# Designing a nanobody against an AAA domain-containing protein

The target is an AAA domain-containing protein, or possibly one domain of it, and the binder is a 123-residue nanobody (VHH).

Target sequence: MSTKILVSGYEASGKSTLTSQIKNALVINFDKKEYSFNVPHANFKNYEGMESVITFINDKIKAYKEKFKEFPKFIVIDTVTQLYAAMTRYNSVKYTGFKIHEQNNIDTLDLNNYIENVLIANGVSVVIVAHTMVDEKSDRHIIPAQGQFAKAGSWLSIVNDSLFIEKSSGKLVVYFTSFKYPARTTLKDLPDKVGINEFDINEYLNKLVNAKNEIEEYIL

Starting nanobody sequence: QVQLQESGGGLVQAGGSLRLSCAASGRGIDLDAIGWFRQAPGKEREFVTAIIEVFESTNYADSVKGRFTISRDNAKNTAYLQMNSLKPEDTAVYYCAGLFVGNPRRIEDYDYWGQGTQVTVSS

Backbone model:
């Protein structure tokens, strides 16, 4: 009864504005700026290995449960891009040569294993927020990759659903499907995109969780 | 870094009960899960149960469901395995194990292991 989804867009595209609307969510902020929305959140500051990130998230889940008397239904990682930047800086100082890359692979695998085996397995959905950039040679919108997933195309390679957020002329547009942008969805009968005023992220996420419950019947 | 010590094994008659303890010590004891595994003579070590620390959620092998209960005392940093309605086929060395990150059912994912405690269930 839980899912993993990617939400991506350029800097200042409104990703945090959209993901701050998710009900029953705990936001883990990896940005240097403190999180500015009035929803449950924690600001992560001092990367000291991927264990420190996992410990921080678990501690804040416990704090959320104590305060609200229930576990969060969603963890929002805002952004995994900044988390990976902190990871690579730390590993580049601590290790040398090929061991830097080896540790980046381990750390990214550990984070994904934590998400799958601790969060997802216990009914907590995960919303991974990432920055996109334009690849100069292909004019494609990509999500910069680190560690184990660099060859496979980042977080896009390990999620079934990805939303792309664009802010144009003061309006947010959410893409469900695109050949240009990193957007795809497993939900049927959706347009390629909608404006923010016509988009309810909570309804969308509820449909994803329900669709996953249907597929569970067919998993051997 | 993390050290695990089992206790509470012994000899018990079929239908009886035992409680095993796993005391965790050392730096970096922020484990995602504590698990129990067992190895009968001539068999591979197998999963018995695990508890996910943050959610206190439990997972049991089918062979022990309804008879065994895993619990944790955070103040003592100790996990417990209450074994009821014991059967001769429960005879094994029981190992406590610590999981940093991974699948709590997969023996290969566990990073820390105790030395084991013998449980013998007589007919």
């Amino acid at each position: 009864m839980s899912t993993k989804i990617l939400v991506s867009g350029y800097e200042a595209s409104g990703k945090s504005t959209l993901t701050s609307q998710i009900k029953n969510a705990l936001v883990i902020n990896f940005d240097k700026k403190e999180y500015s929305f009035n929803v449950p959140h924690a600001n992560f500051k001092n990367y000291e290995g991927m264990e420190s990130v996992i410990t921080f998230i678990n501690d804040k889940i416990k704090a959320y449960k104590e305060k609200f008397k229930e576990f969060p239904k969603f963890i929002v990682i805002d952004t995994v891009t900044q988390l990976y930047a902190a990871m690579t800086r730390y590993n580049s100082v601590k290790y040398t040569g090929f061991k830097i890359h080896e540790q980046n692979n381990i750390d990214t695998l550990d984070l994904n294993n934590y998400i799958e085996n601790v969060l997802i397995a216990n009914g907590v959905s995960v919303v991974i927020v990432a920055h996109t950039m334009v690849d100069e040679k292909s004019d494609r919108h990509i999500i910069p990759a680190q560690g184990q997933f660099a060859k496979a195309g980042s977080w896009l390679s390990i999620v079934n659903d990805s939303l792309f957020i664009e802010k144009s002329s003061g309006k947010l547009v959410v893409y469900f499907t695109s050949f240009k942008y990193p957007a795809r969805t497993t939900l049927k009968d959706l347009p390629d995109k909608v404006g923010i005023n016509e988009f309810d992220i909570n309804e969308y996420l509820n449909k994803l969780v329900n669709a996953k419950n249907e597929i569970e019947e067919y998993i051997l | 870094q993390v050290q695990l010590q089992e206790s509470g094994g012994g000899l018990v008659q079929a239908g009886g009960s035992l409680r095993l303890s796993c005391a965790a010590s050392g730096r970096g004891i922020d484990l995602d899960a504590i698990g129990w595994f067992r190895q009968a003579p001539g068999k591979e070590r197998e999963f018995v149960t695990a508890i996910i620390e943050v959610f206190e959620s439990t997972n049991y092998a089918d062979s022990v469901k309804g008879r065994f209960t895993i619990s944790r005392d955070n103040a003592k940093n100790t996990a417990y395995l209450q074994m009821n309605s014991l059967k001769p086929e429960d005879t094994a060395v029981y190992y406590c194990a610590g999981l940093f990150v991974g699948n709590p059912r997969r023996i290969e994912d566990y990073d820390y292991w105790g030395q084991g405690t013998q449980v013998t269930v007589s007919s």

The site is largely helical. On the target, Ile61, Phe71, Val118, Leu119 and Val124 form a hydrophobic patch, accompanied by Asn58, Lys62 and Asn122. The site also takes in the acidic Glu51 and Asp110, along with Asn113, Tyr114 and Asn117.

The nanobody's CDR2 covers the patch with Val54 and Phe55, while its Glu53 forms a salt bridge with target Lys62. CDR1 contributes Asp32, and CDR3 contributes Phe100, Val101 and Gly102. Numbering runs sequentially along each chain and follows no antibody scheme.

All structures and outcomes here are predictions from a structural model, plausible but never measured. Each trial mutates the nanobody and is compared with the parent sequence, the best design up to that point.

## Trial 1: Ser57Asp

Following Ser57Asp, the nanobody is predicted to bind the target much less tightly. In the parent sequence, this CDR2 serine hydrogen-bonds to target Asn122. With aspartate, the model cannot place the binder reliably, so there are no new contacts to examine. A carboxylate is costly to strip of water and cannot donate a hydrogen bond as a hydroxyl can, which may make it a poor substitute here.

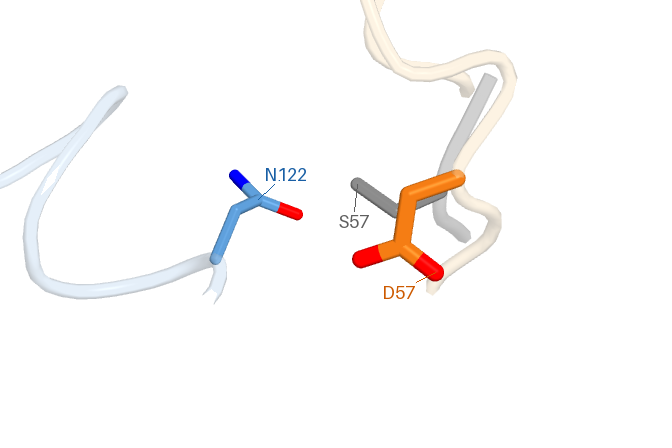
Ser57Asp beside target Asn122, with the old side chain in gray, the new one in orange and the target in blue. Throughout, dashed lines are the polar contacts of just the one model drawn; the discussion ignores those that don't recur across predictions.

## Trial 2: Pro104Gly

The binder is changed by Pro104Gly, and what follows for predicted binding is a severe impairment. Pro104, in CDR3, only grazes target Asn117, yet the glycine variant has no dependable docked structure. Proline restricts the backbone while glycine frees it, so the likely loss is the shape of the loop.

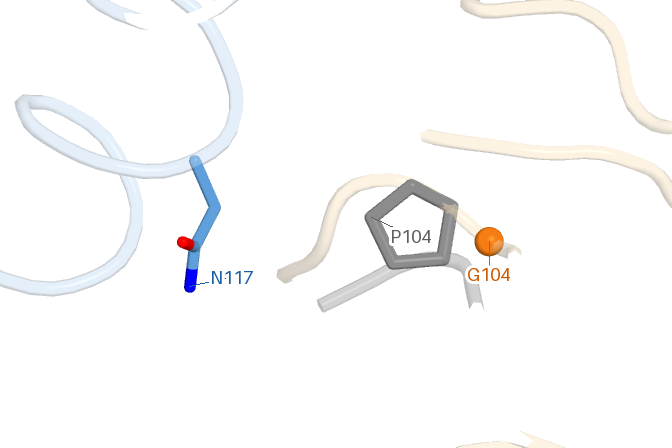
Pro104Gly near target Asn117.

## Trial 3: Val101Ile/Gly102Glu

Owing to Val101Ile/Gly102Glu, the modelled complex weakens. Ile101 keeps valine's contacts with target Asp110, Asn113 and Tyr114 and adds a backbone hydrogen bond to Asn117. Glu102 loses glycine's backbone bond to that same residue and only brushes Asn113 and Asn117. A charge without a partner is a plausible cost, but the two CDR3 mutations cannot be judged separately.

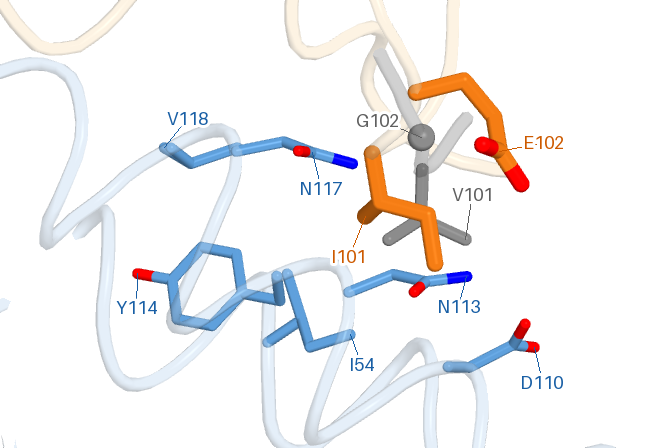
Val101Ile/Gly102Glu with target Ile54, Asp110, Asn113, Tyr114, Asn117 and Val118.

## Trial 4: Asn103Tyr

With Asn103Tyr, the nanobody is expected to bind far less tightly. The CDR3 asparagine makes only slight contact with target Asn117, whereas the tyrosine rests against it. The contacts do not explain the loss, and they show that touching more of the target need not help.

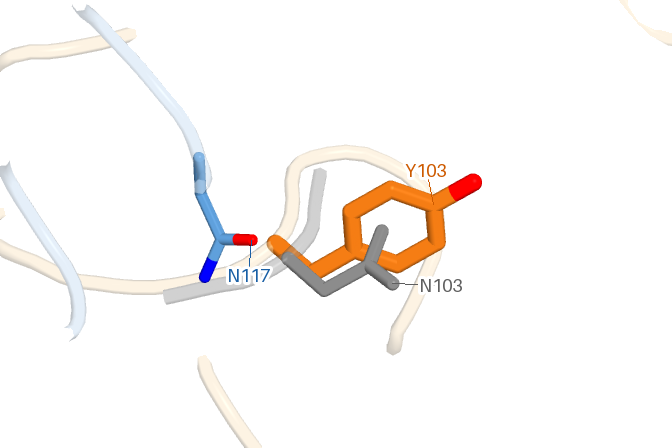
Asn103Tyr beside target Asn117.

## Trial 5: Asp30Val/Ile52Leu

The next change is Asp30Val/Ile52Leu, and the predicted result is impaired binding. In CDR1, Val30 lies against target Thr55, which aspartate only skims. In CDR2, Ile52 lightly touches target Val118 and Asn122, and leucine retains only the Asn122 contact. Moving the side chain's branch point might disturb CDR2, but either mutation could be responsible.

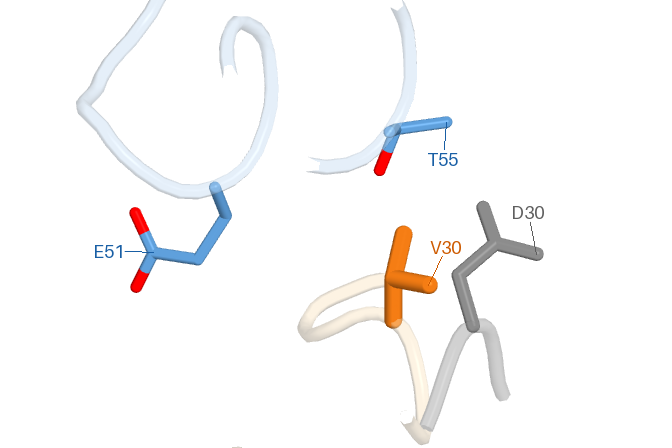
Asp30Val with target Glu51 and Thr55.

## Trial 6: Ser57Glu

Owing to Ser57Glu, the modelled complex weakens greatly. As with aspartate, a binder that hydrogen-bonds to target Asn122 through serine becomes one that cannot be placed with confidence. Extra reach does not rescue the carboxylate. Both replacements are larger than serine and negatively charged, so size, charge or both may be at fault.

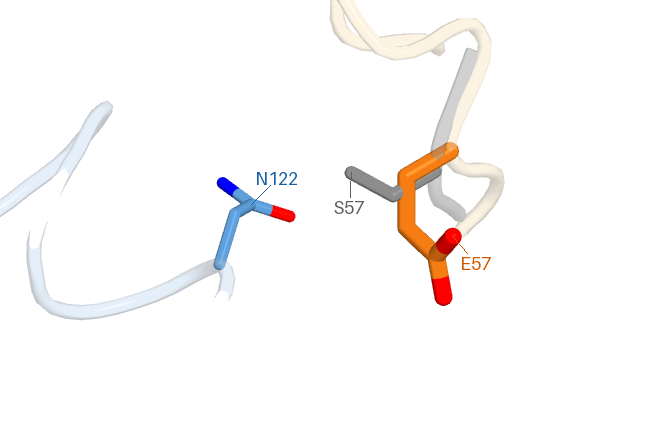
Ser57Glu beside target Asn122.

## Trial 7: Ile29Phe/Ile107Val

Following Ile29Phe/Ile107Val, the nanobody is predicted to bind more tightly. Ile29, in CDR1, has no persistent contact with the target, while Phe29 leans against target Glu51. Position 107, in CDR3, makes no lasting contact with either side chain. The gain comes even though binder Glu53 loses its salt bridge to target Lys62.

The new ring contact is the visible addition, but an indirect effect of Val107 is also possible. Both mutations are carried forward in the new parent sequence.

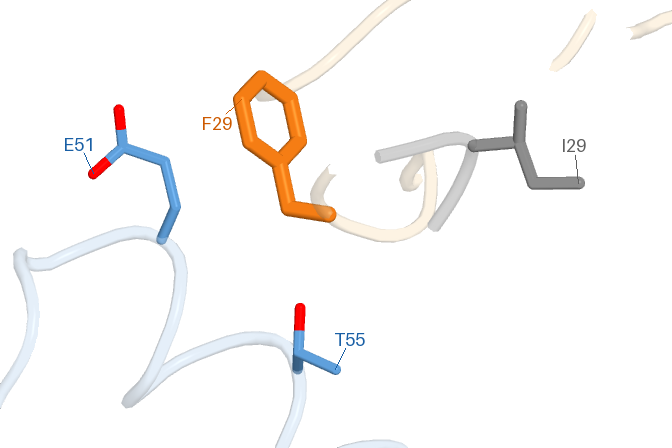
Ile29Phe with target Glu51 and Thr55, with the old binder laid onto the new pose.

## Trial 8: Asp32Asn

The binder is changed by Asp32Asn, and what follows for predicted binding is a large enhancement. Both versions of this CDR1 residue hydrogen-bond to target Asn58 and sit against Tyr114 and Val118.

The differences appear elsewhere. Binder Glu53 regains its salt bridge with Lys62, Phe100 reaches target Asp110, and the Val101 backbone bonds to target Asn117. Binder Asp30 also no longer lies close to the like charge of target Asp59.

Asparagine keeps nearly the same shape as aspartate without its charge. A neutral amide is probably easier to bury beside Tyr114 and Val118, allowing the whole binder to settle better. Asn32 joins the parent sequence.

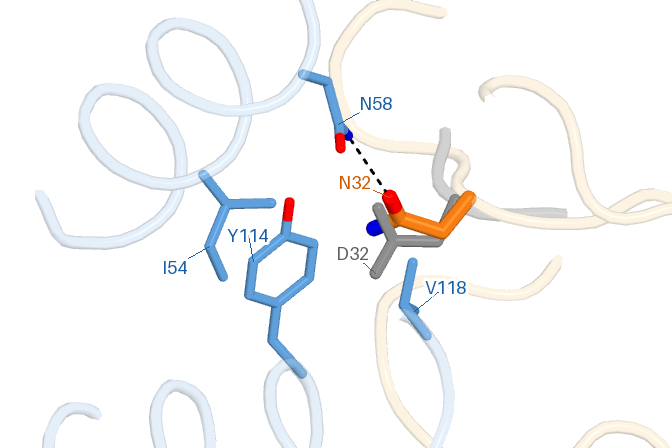
Asp32Asn with target Ile54, Asn58, Tyr114 and Val118.

## Trial 9: Glu53Tyr/Gly102Asn

With Glu53Tyr/Gly102Asn, the computed complex becomes weaker. Tyr53 gives up the salt bridge to target Lys62 and finds no steady replacement. Asn102 hydrogen-bonds to target Asn113, but glycine's backbone bond to Asn117 disappears. Either loss could matter, and this trial alone cannot separate them.

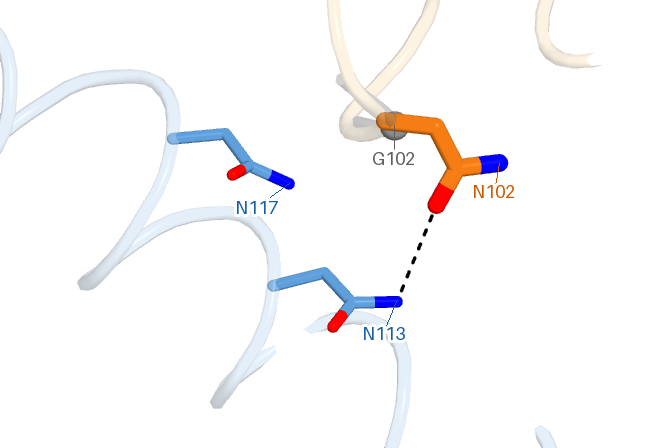
Gly102Asn with target Asn113 and Asn117.

## Trial 10: Asn32Phe/Phe55His

Following Asn32Phe/Phe55His, the nanobody is expected to bind much less tightly, and the model finds no reliable arrangement for the complex. In the parent sequence, Phe55 contacts target Ile61, Phe71, Val118, Leu119, Asn122 and Val124. Histidine is smaller and more polar, so it probably suits this greasy patch poorly. Phenylalanine at 32 is bulky and cannot reproduce the side-chain hydrogen bond to target Asn58. Either mutation might be enough to cause the loss.

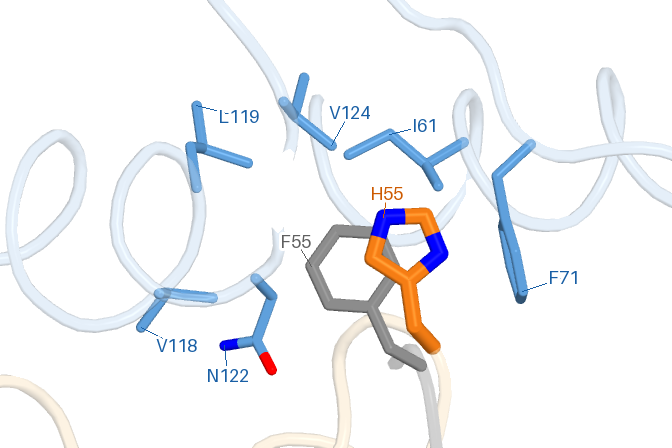
Phe55His with target Ile61, Phe71, Val118, Leu119, Asn122 and Val124, with the variant laid onto the earlier design's pose.

## Trial 11: Phe29Gly

The mutation here is Phe29Gly, and it has essentially no net effect on predicted binding. Phe29 lies against target Glu51, and its backbone hydrogen-bonds to Thr55. Glycine keeps only a faint contact with Thr55.

The ring therefore seems dispensable in this parent sequence, which cautions against crediting it with the gain in trial 7. With no advantage to glycine, Phe29 stays.

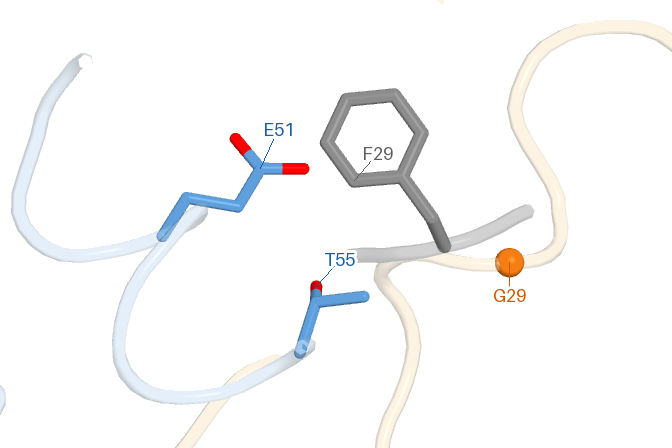
Phe29Gly with target Glu51 and Thr55.

## Trial 12: Asn32Gln

Owing to Asn32Gln, the modelled complex weakens sharply. Glutamine still touches target Val118 but loses the hydrogen bond to Asn58 and the contact with Tyr114. The Glu53 salt bridge to Lys62 also goes, as do binder Phe100's contacts with target Ile54 and Asp110.

Glutamine offers the same amide, one methylene farther out. Taken with the aspartate result, this suggests that the position needs both neutrality and the right length.

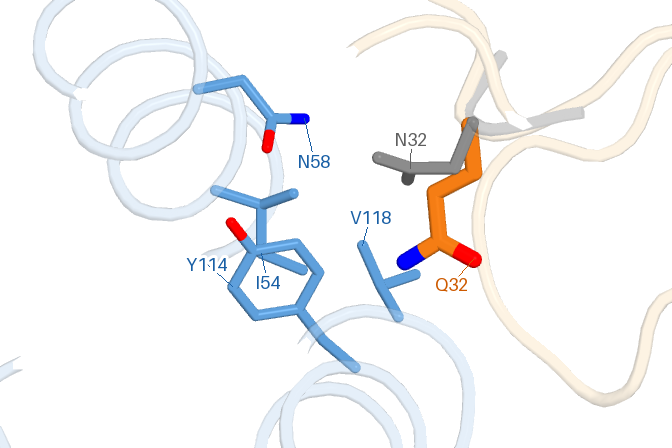
Asn32Gln with target Ile54, Asn58, Tyr114 and Val118.

## Trial 13: Gly102Asn

With Gly102Asn alone, the nanobody is predicted to bind less tightly. This time the backbone hydrogen bond to target Asn117 survives and the bond to Asn113 is added, so the contacts do not account for the decline. Glycine may permit a backbone conformation or close approach that a side chain hinders. That would fit all three variants at this position, and it means that Tyr53 need not explain trial 9.

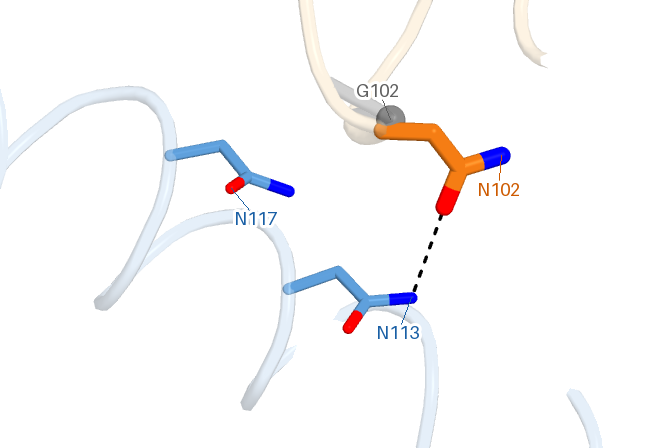
Gly102Asn as a single mutation, with target Asn113 and Asn117.

## Trial 14: Phe100Trp

The binder is changed by Phe100Trp, and predicted binding stays about level. Both CDR3 rings lie against target Glu51 and Ile54. Tryptophan, whose ring carries an NH, turns the contact with Asp110 into a hydrogen bond, but this may only repay the cost of displacing water. The parent sequence keeps Phe100.

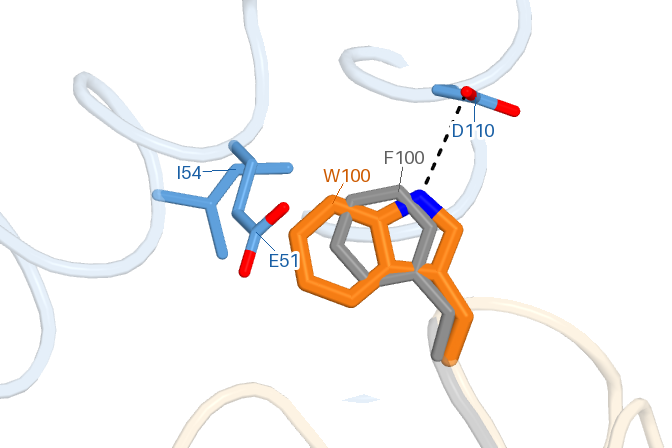
Phe100Trp with target Glu51, Ile54 and Asp110.

## The final design

The best design carries Ile29Phe/Asp32Asn/Ile107Val. It is predicted to bind far better than the starting nanobody, and its interface is modelled with confidence.

Final nanobody sequence: QVQLQESGGGLVQAGGSLRLSCAASGRGFDLNAIGWFRQAPGKEREFVTAIIEVFESTNYADSVKGRFTISRDNAKNTAYLQMNSLKPEDTAVYYCAGLFVGNPRRVEDYDYWGQGTQVTVSS

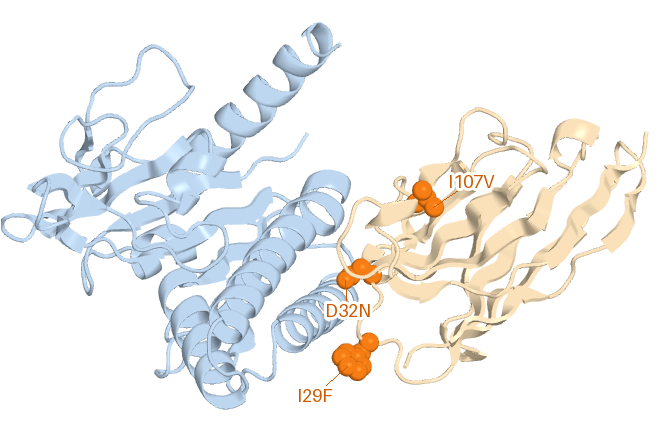
The whole final complex, with the target in pale blue, the binder in pale orange and the side chains that differ from the start as orange spheres.

## What this target wants from a binder

The predictions most clearly favor a short, neutral amide at binder position 32, bonded to target Asn58 and nestled against Tyr114 and Val118. Aspartate and glutamine both fare much worse there.

In CDR2, the favored design covers the hydrophobic patch with Val54 and Phe55, pairs Glu53 with target Lys62, and offers Ser57 to target Asn122. Of these, only Ser57 is tested alone, and acidic replacements should be avoided.

In CDR3, the predictions accept either phenylalanine or tryptophan at 100 and favor keeping Val101, Gly102, Asn103 and Pro104, a stretch whose backbone bonds to target Asn117. Adding a side chain at 102, bulk at 103 or flexibility at 104 is disfavored. Position 29 appears tolerant. Throughout, the predictions reward a close fit of size and charge more than extra contacts.